The target is a methyltransferase FkbM domain-containing protein from an Acidobacteriota bacterium, and the sequence used here may be just one domain of it. The site is a surface where a loop runs into a helix rich in basic residues, with a further helical stretch alongside.

Target sequence: MLKANGIDFKTIVDVGVGNDGTPVLIDLYPTAKHILIEKDTVVFDDIVRRYTSARIEYELIEAKVDEFEPSLNNILKRHKHKWARPCLLKIDIDGLDLQVVRGAVELFPYVDWIMIETTIKLNRLYNKLNFLSGEHKWVLWDIVDPHYGYGRLAQVDLLFCNAGVYEELEQKHNKSYTPIQI

The starting design is a minibinder of 71 residues: MKRKLTKGEKKALERMLKALDKLRKALAKEYKKQASKLSSDEDKEELRKIQQAIFSAIWNIEVAIFERLEQ

Every structure and every effect on binding described here is computed, with no experimental measurement behind it.

On the target, the loop presents the ring of Phe68 between the acidic Glu67 and Glu69, followed by Ser71. The helix carries Asn73 and Asn74, then Lys77, Arg78, Lys80, His81 and Lys82, while Arg102 and Glu106 lie on the neighboring stretch. The binder meets this surface with two helices. Each mutant is made from the best design so far, the working design, and is compared with it.

The mutant carrying F55I, W59F and V63W is predicted to impair binding severely. In the starting design, the binder's Phe55 rests on the target's Phe68, its Trp59 lies against target Asn73, Lys77, Lys80 and Glu106, and its Val63 just grazes Lys80. The mutant has no reliable bound pose, so there are no new contacts to read. Shrinking the central tryptophan is a plausible cause, but the three swaps cannot be separated.

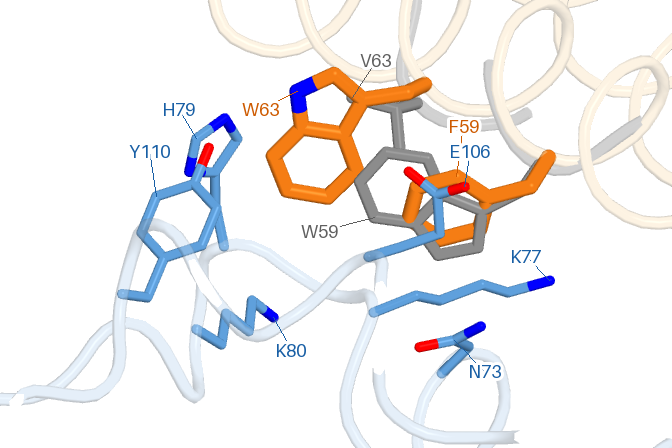
W59F and V63W near target Asn73, Lys77, Lys80 and Glu106, with old side chains in gray, new ones in orange and target residues in blue. These views use one predicted model apiece and draw its polar contacts as dashes; the discussion ignores those that don't recur across predictions.

R24M, E45D and R48F together are computed to be highly unfavorable. Binder Arg24, on the first helix, forms a salt bridge with target Glu69 and a hydrogen bond to Asn74. On the second helix, Arg48 pairs with target Glu67 and packs against Phe68 and Arg102, while Glu45 only brushes Arg102. The hydrophobic replacements can make neither salt bridge, and the mutant does not dock convincingly.

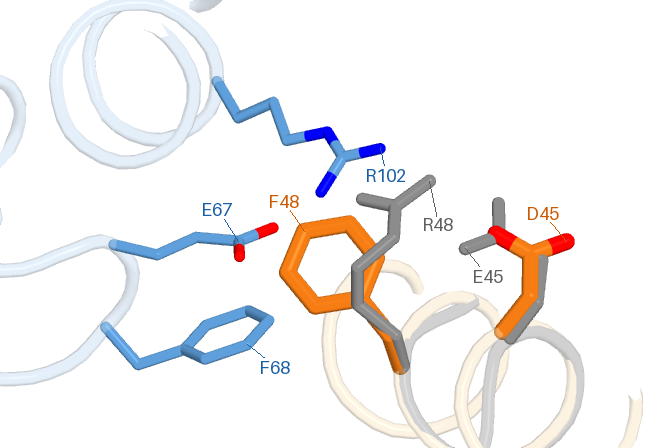
R48F and E45D, laid onto the earlier design's pose, beside target Glu67, Phe68 and Arg102.

With R48M alone, predicted affinity is far lower. Methionine keeps a long, flexible chain and removes the positive charge near the target's Arg102, yet no dependable pose remains. I infer that the arginine's charged tip, paired with target Glu67, is worth much more than any repulsion it suffers from Arg102.

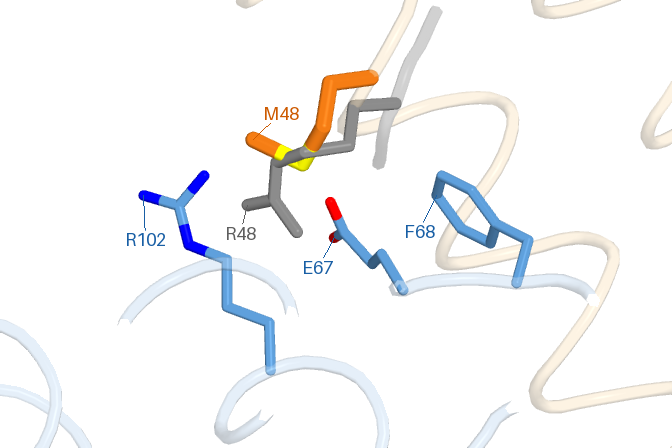
R48M with target Glu67, Phe68 and Arg102.

Combining R48Q, N60D and V63I puts the mutant far behind in the prediction. Glutamine is polar but cannot replace the salt bridge from Arg48 to target Glu67. Binder Asn60 has only a glancing contact with target Glu106, where an aspartate would bring acid toward acid, and Val63 is similarly marginal at Lys80. The pose is again uncertain, and losing Arg48 could account for that without the other swaps.

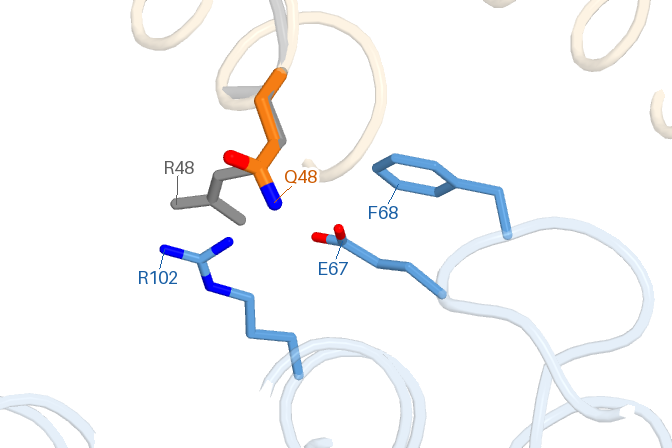
R48Q, laid onto the earlier design's pose, with target Glu67, Phe68 and Arg102.

The swap E70Q is predicted to be harmful. Glu70, at the end of the binder's second helix, only just reaches the target's Lys82, and Gln70 makes no lasting contact at all. The two side chains are nearly the same size, which suggests that the negative charge is useful near this basic patch even without a close contact.

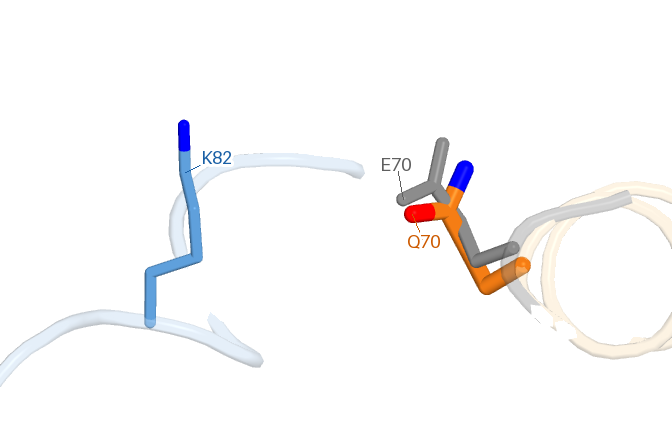
E70Q with target Lys82.

R24I is computed to be unfavorable. Isoleucine removes a positive charge from beside the target's Lys77, but it also gives up the salt bridge to Glu69 and the hydrogen bond to Asn74, and the binder's placement becomes uncertain. A branched hydrocarbon probably has little to offer such polar surroundings.

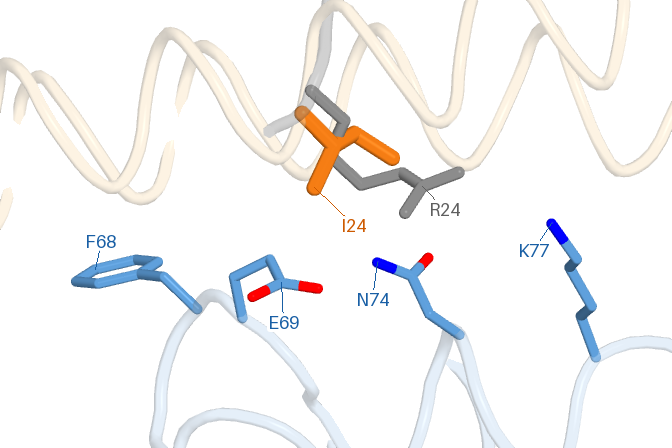
R24I among target Phe68, Glu69, Asn74 and Lys77.

For F66P, the predicted affinity is much lower. Binder Phe66 packs against the target's Arg78, and with proline there the complex has no trustworthy pose. Proline lacks the backbone NH that a helix needs, so it may distort the end of the second helix as well as remove the packing.

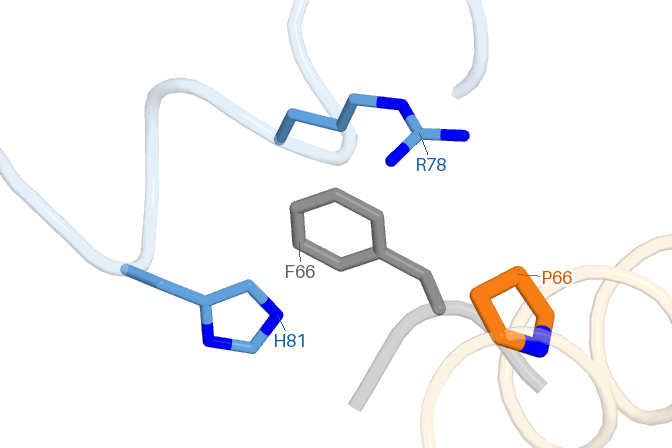
F66P near target Arg78 and His81.

The mutant with R48N, Q51N and F66K is predicted to be very harmful to binding. The two asparagines shorten binder side chains that reach the target's Phe68, and the salt bridge to Glu67 goes with Arg48. Lys66 would set a positive charge where phenylalanine lay against target Arg78. No clear pose emerges, and any of these could contribute. The starting design is still the working design.

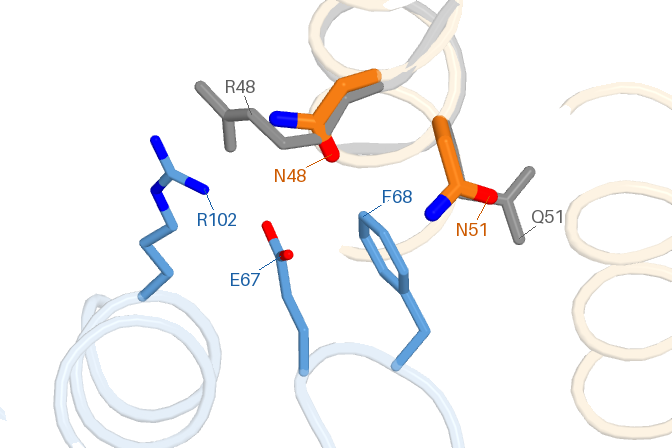
R48N and Q51N, laid onto the earlier design's pose, beside target Glu67, Phe68 and Arg102.

Q51M is predicted to improve binding. The binder's Gln51 packs against the target's Phe68, and Met51 does the same. The partner is unchanged, so the gain probably comes from the quality of the contact: a flexible, nonpolar thioether suits an aromatic ring better than an amide that prefers water. Met51 is carried forward.

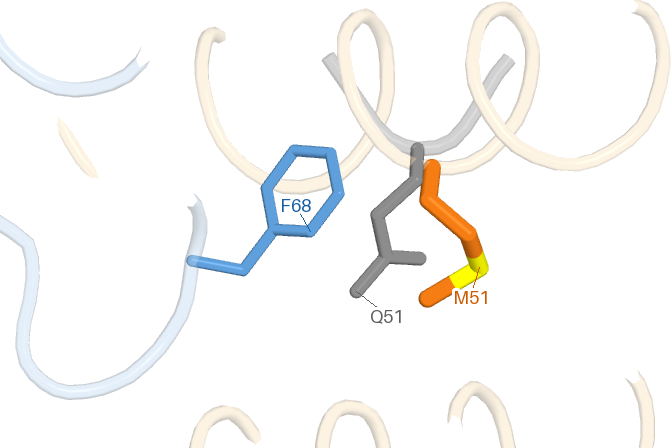
Q51M against target Phe68.

L17E is predicted to be harmless, leaving binding about where it was. Leu17, on the binder's first helix, scarcely reaches the target's Arg78, whereas Glu17 forms a salt bridge with it. Binder Val63 also picks up packing against target Lys77, and Arg24 no longer sits close to that lysine. These changes look attractive but bring no net gain, perhaps because an exposed ion pair barely repays the water it displaces. The working design keeps Leu17.

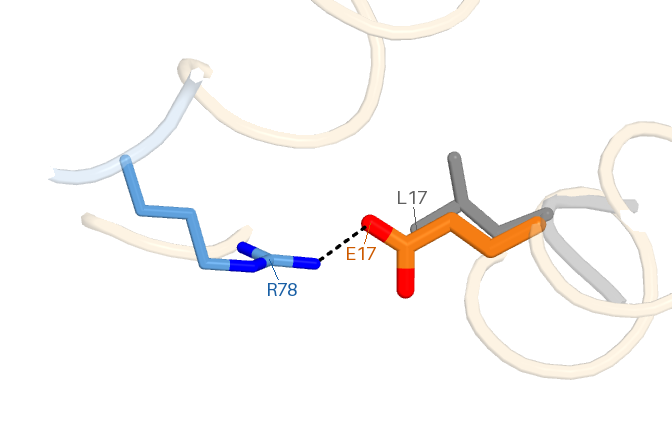
L17E with target Arg78.

With L17F, R24E and S56N, the mutant comes out behind in the prediction. Phe17 gains packing on the target's Lys77. Glu24 keeps the hydrogen bond to Asn74 but loses the salt bridge to Glu69, and Asn56 drops the hydrogen bond that serine makes to target Glu106. The binder's Trp59 also shifts, leaving Lys77, Lys80 and its hydrogen bond to the Asn73 backbone for Phe68, Ser71 and Asn74. That rearrangement may be the cost, though it cannot be pinned on one swap.

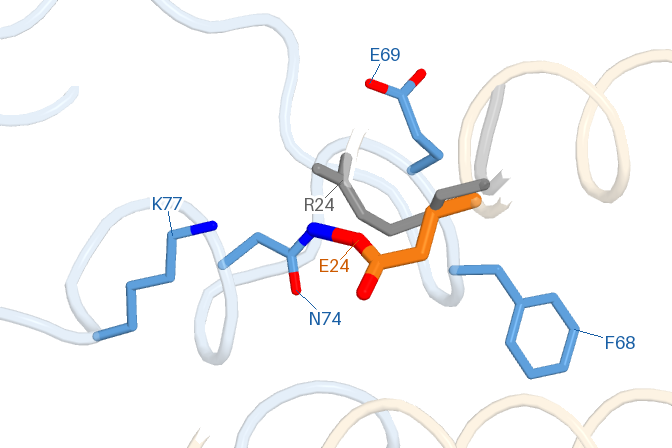
R24E among target Phe68, Glu69, Asn74 and Lys77.

The swap F66I is computed to be favorable. Where Phe66 packs only on the target's Arg78, Ile66 packs on both Lys77 and Arg78. Lysine and arginine have long hydrocarbon stems beneath their charges, and a compact aliphatic side chain seems to fit against them better than a flat ring, without disturbing the helix as proline can. Ile66 joins Met51 in the working design.

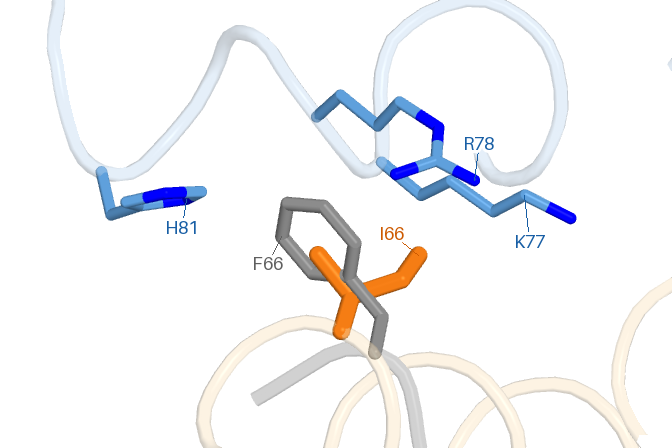
F66I beside target Lys77, Arg78 and His81.

Predicted affinity is higher with R24D, A53K and F55H. Asp24 keeps the hydrogen bond to the target's Asn74 and, while giving up the salt bridge to Glu69, removes the like-charge encounter with Lys77. His55 still packs on target Phe68 and adds a hydrogen bond to Ser71, which phenylalanine cannot make. Position 53 has no steady target contact before or after, and binder Asn60 now hydrogen-bonds to target Glu106. The credit cannot be divided, but the Glu69 salt bridge is evidently dispensable in this setting. All three swaps are kept.

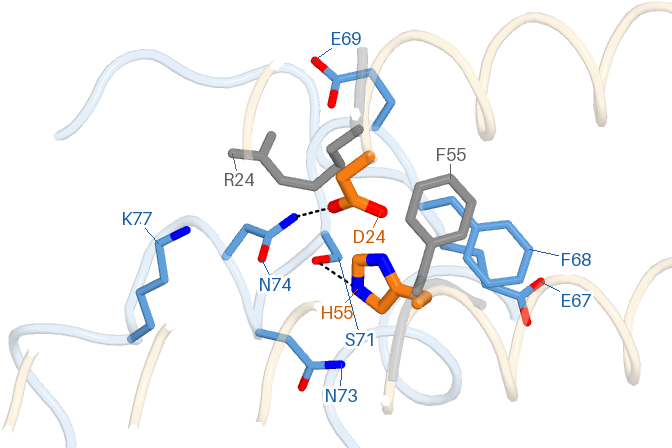
R24D and F55H with target Phe68, Glu69, Ser71, Asn74 and Lys77.

D21E, L27A and N60H together come out ahead in the prediction. The binder's Asp21 falls almost short of the target's Lys77, whereas Glu21, one methylene longer, forms salt bridges with both Lys77 and Arg78. His60 preserves the hydrogen bond to target Glu106, and His55 gains one to Asn73. Neither leucine nor alanine at position 27 holds a target contact. The longer reach of the glutamate is an appealing explanation, though it is not tested alone. All three pass into the working design.

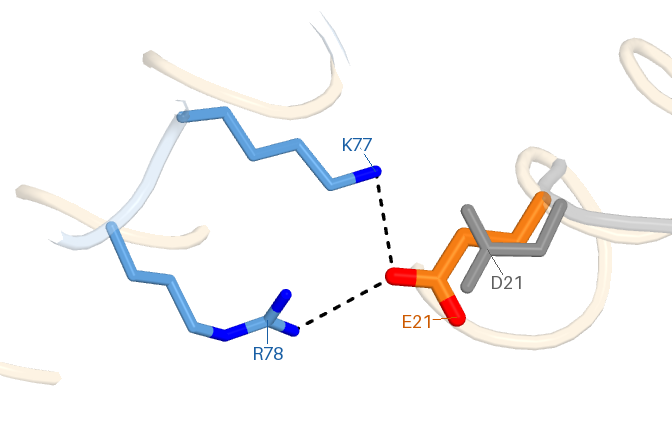
D21E with target Lys77 and Arg78.

The combination of E21D, H55F and H60D is computed to be strongly unfavorable. Asp21 keeps a salt bridge to the target's Lys77 but loses Arg78. Phe55 still packs on Phe68, without the hydrogen bonds to Ser71 and Asn73, and Asp60 replaces a hydrogen bond to Glu106 with a like-charge approach. Binder Trp59 also loses its bond to the Asn73 backbone, and Val63 leaves Lys80. New contacts from binder Glu14 to target Arg78 and from Ala28 to Glu69 apparently do not compensate. Each swap removes a polar interaction, so the damage may be shared, and the working design stays as it is.

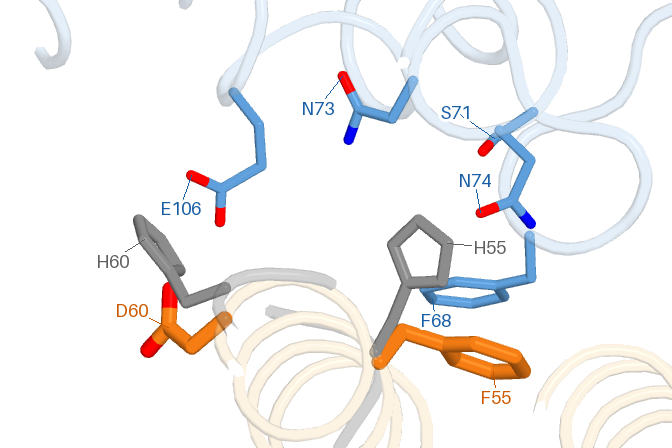
H55F and H60D among target Phe68, Ser71, Asn73, Asn74 and Glu106.

The best design overall therefore carries D21E, R24D, L27A, Q51M, A53K, F55H, N60H and F66I. It comes out far ahead of the starting design in the prediction, and its interface is modelled with confidence.

Final sequence: MKRKLTKGEKKALERMLKALEKLDKAAAKEYKKQASKLSSDEDKEELRKIMQKIHSAIWHIEVAIIERLEQ

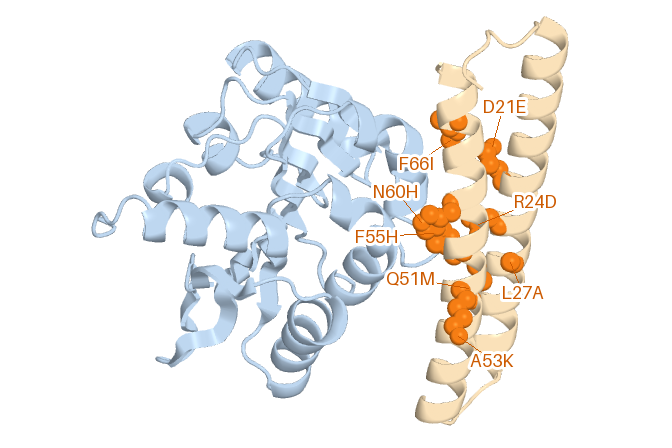
The whole final complex, with the target in pale blue, the binder in pale orange and the side chains that differ from the start as orange spheres.

Around the target's loop, the predictions favor a binder that surrounds Phe68, here with Tyr31, Arg48, Met51, Gln52 and His55. Arginine at 48, paired with target Glu67, has the firmest support, since every mutant without it falls far behind. Methionine is preferred to glutamine at 51. Histidine at 55, supported only in combination with other swaps, both packs on the ring and hydrogen-bonds to target Ser71 and Asn73.

In the middle of the site, the favored designs keep Trp59 seated against target Asn73, Lys77, Lys80 and Glu106. They offer Glu106 hydrogen bonds from Ser56 and His60, and give Asn74 a polar partner at position 24, aspartate in the best design. Along the target's basic helix they combine acids with nonpolar packing: Glu21 reaches Lys77 and Arg78, Glu62 pairs with Lys77 and Glu70 with Lys82, while Ile66 lies against Lys77 and Arg78, and Val63 against Lys80.

The predictions argue against replacing Arg48, neutralizing Glu70, or putting proline at 66 or a hydrophobic residue at 24. On the weaker evidence of combined swaps, they also discourage an acid at 60 and changes that shrink or displace Trp59. An added salt bridge does not by itself raise predicted affinity, as position 17 shows.